Mutating an antibody Fv against a PRC-barrel protein

The target was a PRC-barrel domain-containing protein, possibly just one domain of it. The site was a patch of strands and loops mixing acidic and hydrophobic side chains. Every structure and outcome here was computed, and none was measured at the bench.

Target sequence: MIQMPPSGFGREILNRPILDGAGDTLGYLSDFIFDPRSGKVVSLLVLISEELDPALLPWPVKKGLLEVPVEEVAEISNAIRLHQ

Starting Fv, numbered sequentially along each chain: VH: DVQLVESGGGLVQPGGSRKLSCAASGFTFSKYDMHWVRQAPEMGLEWVAYINHDSYVIYYGDTVKGRFTISRDNPKNTLFLQMTSLRSEDTAMYYCARALGEGSRIRRGMDYWGQGTSVTVSS VL: NIMLTQSPSSLAVSAGERVTMSCKSTQSLYYKYVGKYRLAWYQQKPGQSPKLLIYWASTRDSGVPDRFTGSGSGTDFTLTINSVQPEDLAVYYCHQNFMPSTFGGGTKLEIK

This is the structural model for those sequences.
Amino acid sequence: MIQMPPSGFGREILNRPILDGAGDTLGYLSDFIFDPRSGKVVSLLVLISEELDPALLPWPVKKGLLEVPVEEVAEISNAIRLHQ
Amino acid sequence: DVQLVESGGGLVQPGGSRKLSCAASGFTFSKYDMHWVRQAPEMGLEWVAYINHDSYVIYYGDTVKGRFTISRDNPKNTLFLQMTSLRSEDTAMYYCARALGEGSRIRRGMDYWGQGTSVTVSS
Amino acid sequence: NIMLTQSPSSLAVSAGERVTMSCKSTQSLYYKYVGKYRLAWYQQKPGQSPKLLIYWASTRDSGVPDRFTGSGSGTDFTLTINSVQPEDLAVYYCHQNFMPSTFGGGTKLEIK
């Protein structure tokens, strides 16, 4: 069961590591995309590690930021873990 | 010029506790992920624990999880391993090792190792 | 957990000979986001700490002589020493660095 904090300030989570399903650091949380109509977070914007090949990543990379759908988040603690 | 020096080993009773230290020099310690690896007498290597450079990401080997705590003090260039509930199976030479490459990156290997500190758990 | 099996457990060769040793894992070590296998090789000489030889299956660490070659893919990996030197007397360990990481049991190399 995935545990998430009930609420918190968004800036408190910025710069947290983003881990893939293998527990490796893909990058660091830089920003969010939200839907202004619903007010819901849609995606995380991740500043990716230099050694990663954008062509091998499953989500789009634009200007060095990986756009990870929020549904991919498995757990948020000291790090943000993704399902894959 | 990279040096890693472990200390804090010695003889300890079963069920006891011990805190190991690893003093780092010759590189920017706060930029490197670190490991503990141990080797029982006449045995192979066993990975013990990992901590990334900012301490947000920590992993343990199954045999030590719940009993050992890895930590670091970046301003003091020191890595620690707090061991509790020690068993005879924990008797080993304990090495600290530096992960190759700066930052919490895709892991490669451990490019520098200390000389180790010995822990003996015996009645 | 991913387990590594090394073979042979020991071998003895004459200086100048070619040596090959095996490391087999219970799961693929492929990491798709970099396109590399997460397998490293270490050398431990008698009385010394381990030394990194090869990472990502086939990349030599800085300063490692080119007689040491890593190869393999998937679950099957090989360390080759083209022309063994007397100073190569050591135990060689493979290591996978998915978490939790694990070492193989080692291959002891002796020089006749």

At the start, heavy-chain R107 and light-chain R38 formed salt bridges with target D24, and heavy-chain R108 paired with target E51. Light-chain Y31 hydrogen-bonded to target D20, while heavy-chain CDR-H2 lay against target P17 and L19.

Trial 1 combined heavy-chain V57R and S104L, which were predicted to diminish binding sharply. V57 in CDR-H2 had rested on target P17 and L19, and S104 in CDR-H3 on target T25. The mutant could not be docked reliably. Either larger side chain might have crowded the interface.

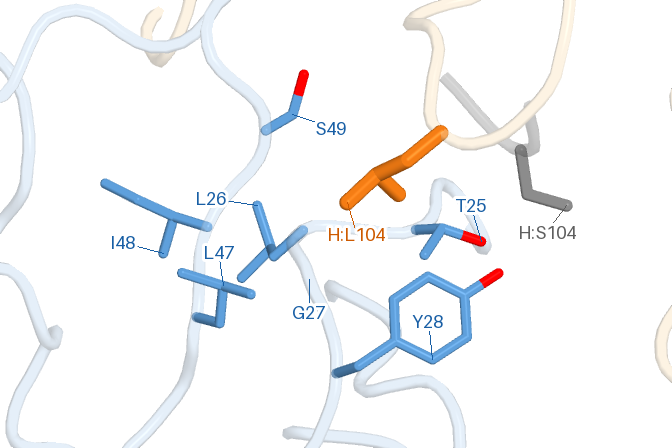
Heavy-chain S104L near target T25, L26 and Y28, with the old side chain gray, the new one orange and target residues blue. Each close-up shows one of several predicted models, with close polar atoms joined by dashes; only those that persist from model to model count as bonds in the text.

Trial 2 paired heavy-chain Y56Q with light-chain K32P and was superior by the score. Y56 had lain against target R16, P17 and N78; glutamine kept the P17 contact and hydrogen-bonded to N78 through its own backbone. In CDR-L1, lysine and proline alike only grazed target L56, though proline may have stiffened the loop. Heavy-chain S104 and the R105 backbone also gained hydrogen bonds to target E51. Neither mutation could be credited alone, and both were carried forward.

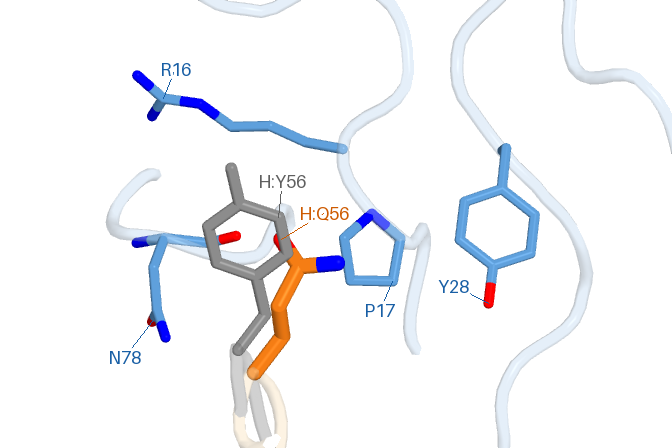
Heavy-chain Y56Q beside target R16, P17 and N78.

In trial 3, heavy-chain Y59R was predicted to destabilize the complex. This CDR-H2 tyrosine had hydrogen-bonded to the target's G23 backbone and R81, also packing against R81. Arginine merely brushed L19 and G23, perhaps because it put one positive charge near another.

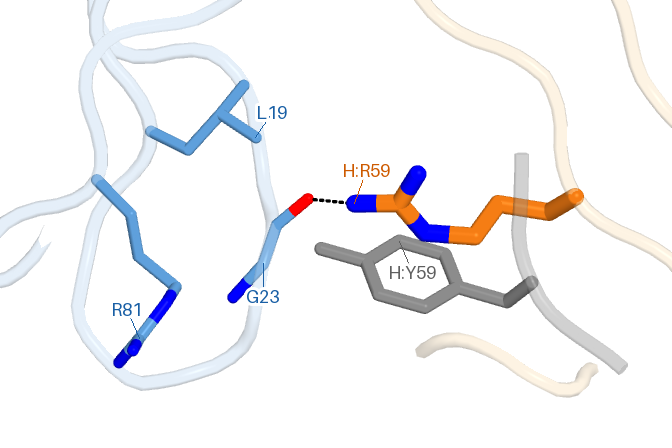
Heavy-chain Y59R with target L19, G23 and R81.

Heavy-chain S104K, in trial 4, left the score essentially unchanged. Lysine lay against target E51 where serine had made a hydrogen bond. No salt bridge appeared, despite the opposite charges, and serine stayed.

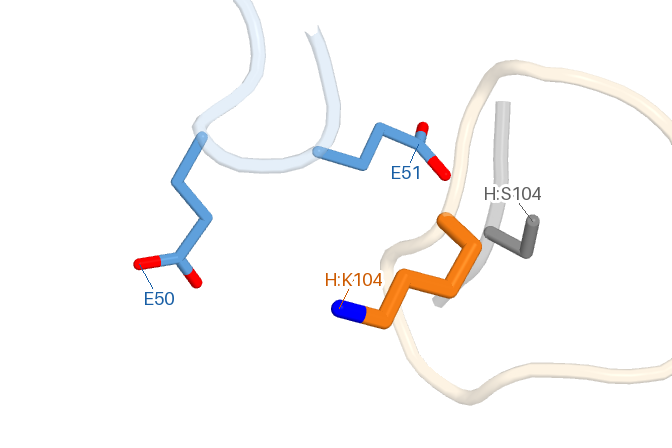
Heavy-chain S104K next to target E50 and E51.

Trial 5 made heavy-chain Y59H and light-chain Y33G, and was far inferior to the best design so far. No dependable binding geometry emerged. Y59 had engaged target G23 and R81, while Y33 in CDR-L1 had covered target D20, L26, L57, P58 and Q84. Histidine shortens the reach and glycine removes the ring, so either could have contributed.

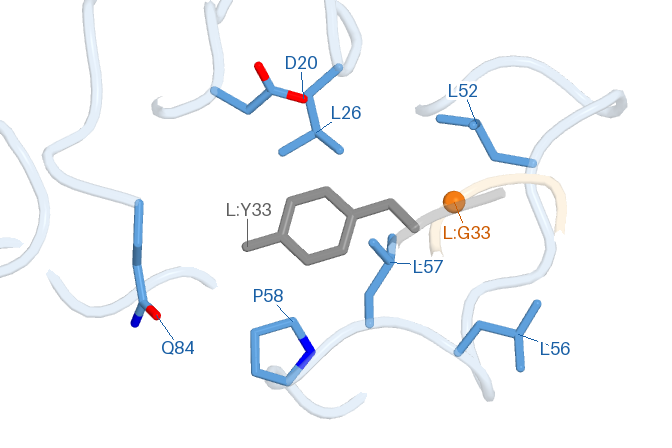
Light-chain Y33G with target D20, L26, L57, P58 and Q84.

Trial 6, heavy-chain I106F, made no real difference to predicted binding. Both side chains sat against target E51 and L52, suggesting room for either hydrophobic shape. The neighboring CDR-H3 hydrogen bonds to E51 disappeared without a net penalty. Isoleucine was retained.

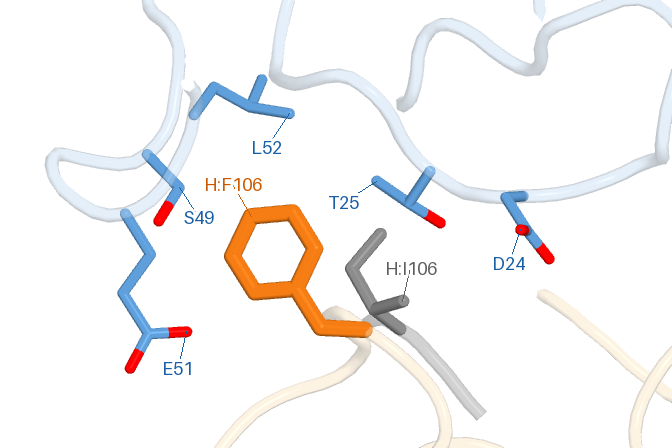
Heavy-chain I106F near target E51 and L52.

Light-chain Y33F, in trial 7, was predicted to destabilize the complex severely. The model could no longer place the Fv with confidence, although phenylalanine kept the ring that had covered target L26, L57 and P58. That implicated the hydroxyl, but the parent showed no hydrogen bond from it to the target, so its contacts did not explain the loss.

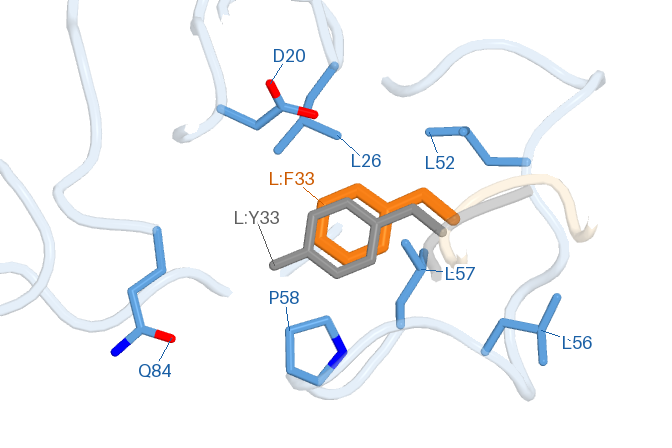
Light-chain Y33F among target D20, L26, L57 and P58.

Trial 8 introduced light-chain R38V, and predicted binding fell steeply. This CDR-L1 arginine had formed a salt bridge with target D24, and the mutant had no trustworthy docked structure. Short, uncharged valine presumably could neither reach nor compensate the carboxylate.

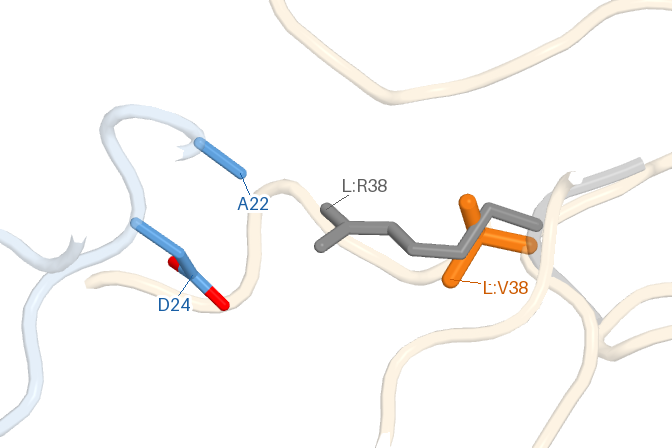
Light-chain R38V near target A22 and D24.

In trial 9, heavy-chain R105P was predicted to boost binding greatly. Arginine had touched target T25 and used its backbone to bond with E51. Proline gave up that bond but nestled against T25, L26 and L52. Heavy-chain S104 switched its hydrogen bond from target E51 to D24, and heavy-chain E102 gained one to target S49, despite approaching the like-charged E51. Proline probably suited the hydrophobic patch while restraining CDR-H3. It was kept, even though the bonds from heavy-chain Q56 to target N78 and heavy-chain Y59 to target R81 were lost.

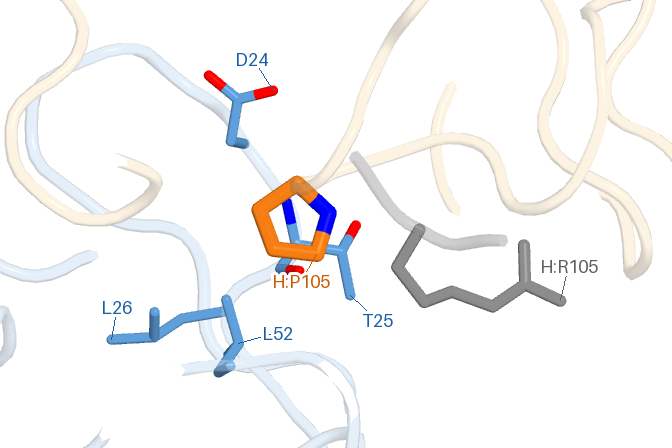
Heavy-chain R105P with target D24, T25, L26 and L52, the old binder laid onto the new pose.

Trial 10, light-chain V34K, was inferior by the score. This CDR-L1 valine had only skimmed target L52 and L56. Lysine added a salt bridge with D24, a hydrogen bond to the T25 backbone and packing on L52. However, heavy-chain S104 lost its bond to target D24, and heavy-chain E102 its bond to target S49. The lysine may have competed with CDR-H3 for an aspartate that was already well served.

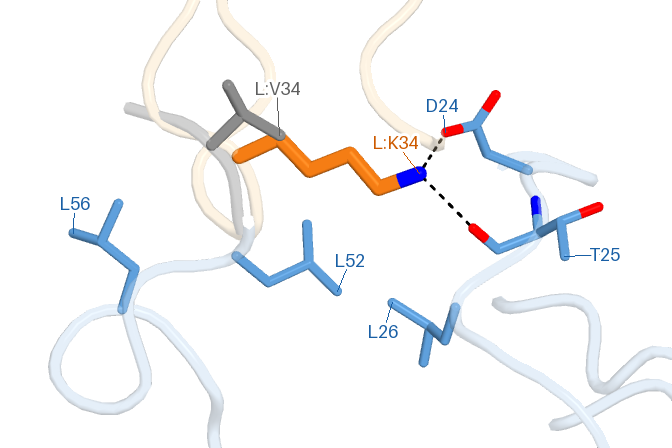
Light-chain V34K with target D24, T25, L52 and L56.

With light-chain G35K in trial 11, binding was predicted to diminish. Lysine made fuller contact with target L56 than glycine had, but the bond between heavy-chain E102 and target S49 vanished. A charge beside leucine, or the loss of glycine's backbone freedom in CDR-L1, could have been the cost.

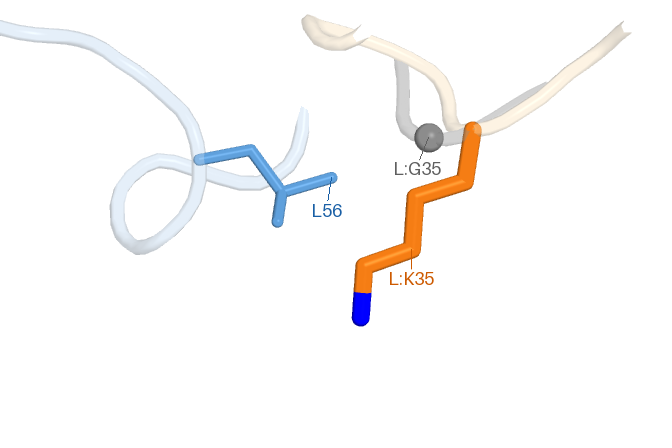
Light-chain G35K beside target L56.

Trial 12 joined heavy-chain V57H and S104P, which were predicted to destabilize the complex badly. V57 had touched target P17, and S104 had bonded to target D24 and the T25 backbone. The mutant's placement was uncertain. Proline lacks serine's hydrogen-bond donors and histidine is bulkier than valine, but their effects could not be separated.

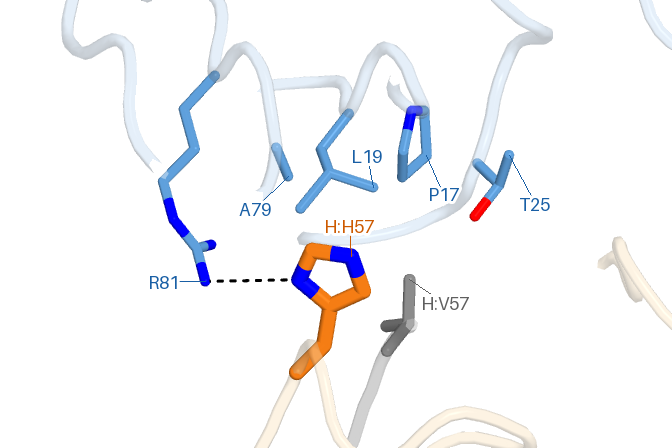
Heavy-chain V57H near target P17, L19 and T25.

Heavy-chain P105K, in trial 13, scored far below the best design so far. Lysine lay against target E51, abandoning proline's seat on T25, L26 and L52, and the CDR-H3 hydrogen bonds to target S49 and D24 were lost. Like the original arginine, a long, flexible cation seemed a poor substitute for the compact ring.

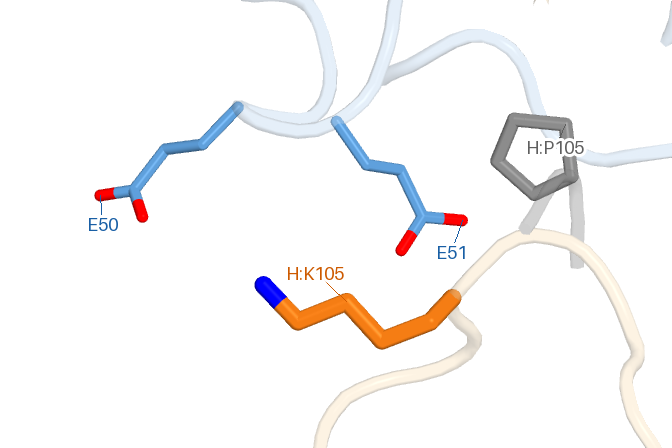
Heavy-chain P105K near target E50 and E51, the old binder laid onto the new pose.

Trial 14 restored the starting lysine with light-chain P32K and was predicted to diminish binding greatly. Both residues scarcely reached target L56, so direct contact offered no explanation. The same CDR-H3 bonds to target S49 and D24 disappeared, suggesting that this proline acted indirectly, through loop shape or the orientation of the Fv.

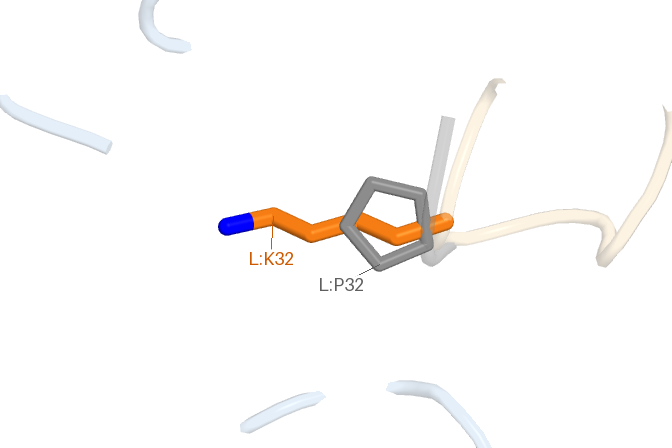
Light-chain P32K, with no target residue close enough to draw.

Trial 15 combined heavy-chain P105W with light-chain P32T and came out inferior by the score. Tryptophan spread across target T25, L26, G27, Y28, I48 and S49 and made a backbone bond to E51, but lost proline's contact with L52. Threonine, like the proline it replaced, hardly met target L56. The CDR-H3 bonds to S49 and D24 went again. Broader contact evidently fell short, though either mutation could have been responsible.

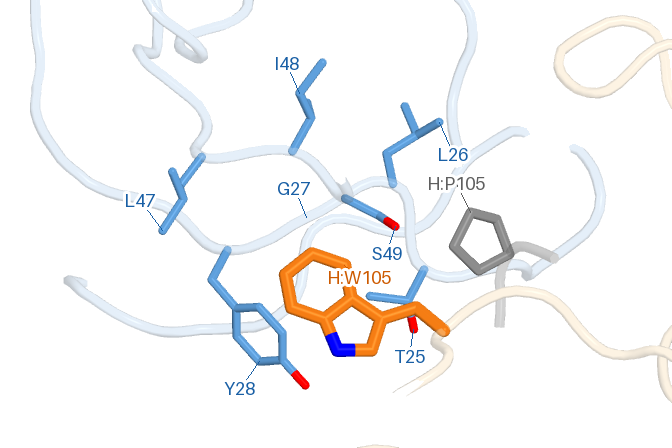
Heavy-chain P105W with target T25, L26, Y28 and S49, the old binder laid onto the new pose.

In trial 16, heavy-chain V57N was predicted to stabilize the complex. Valine's packing on target P17 gave way to hydrogen bonds with the G23 backbone and T25, and heavy-chain D54 gained one to target Y28. A small amide apparently matched this polar loop, which would also fit the poor showing of the pairs containing the bulkier arginine or histidine here. The mutation was kept.

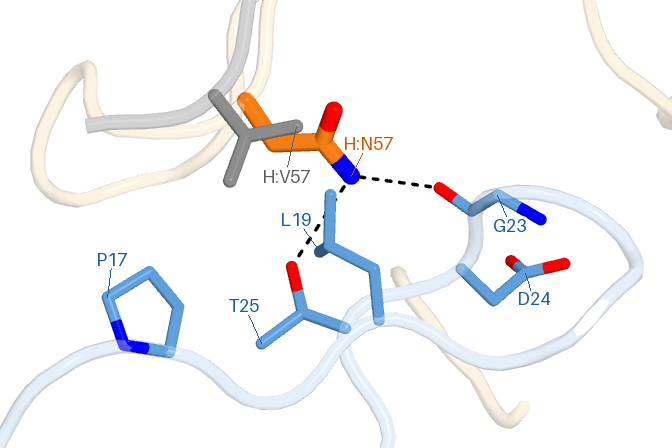
Heavy-chain V57N with target P17, G23 and T25.

That design was the best overall and far superior to the start by the score, with a confidently predicted interface. It carried heavy-chain Y56Q, V57N and R105P and light-chain K32P.

Final Fv: VH: DVQLVESGGGLVQPGGSRKLSCAASGFTFSKYDMHWVRQAPEMGLEWVAYINHDSQNIYYGDTVKGRFTISRDNPKNTLFLQMTSLRSEDTAMYYCARALGEGSPIRRGMDYWGQGTSVTVSS VL: NIMLTQSPSSLAVSAGERVTMSCKSTQSLYYPYVGKYRLAWYQQKPGQSPKLLIYWASTRDSGVPDRFTGSGSGTDFTLTINSVQPEDLAVYYCHQNFMPSTFGGGTKLEIK

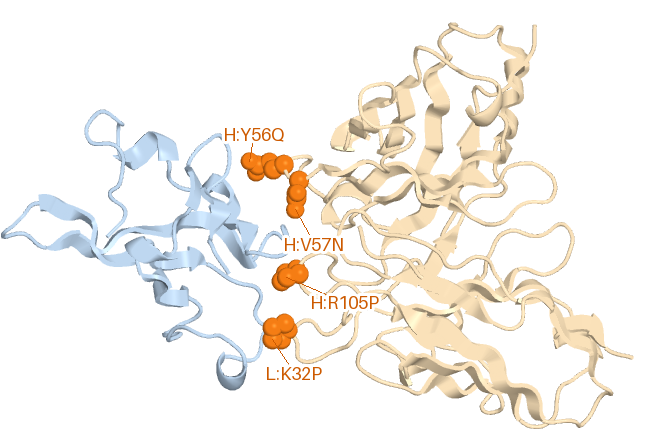
The final complex, with the target pale blue, the binder pale orange and side chains that differ from the start as orange spheres.

The predictions favored a binder centered on target D24, with salt bridges from light-chain R38 and heavy-chain R107 and a hydrogen bond from heavy-chain S104. Heavy-chain R108 paired with target E51, and heavy-chain E102 bonded to target S49. Target L26 and L52 suited a compact proline at heavy-chain 105, with a hydrophobic neighbor at 106, while the target's G23 and T25 suited a small polar residue at heavy-chain 57.

They also favored proline at light-chain 32 and tyrosine at heavy-chain 59 and light-chain 33, the latter ending up with a hydrogen bond to the target's Q84 backbone. The changes to avoid were removing that tyrosine's hydroxyl, giving up light-chain R38, and adding positive charge simply because the site was acidic: no substitution to lysine or arginine improved predicted binding.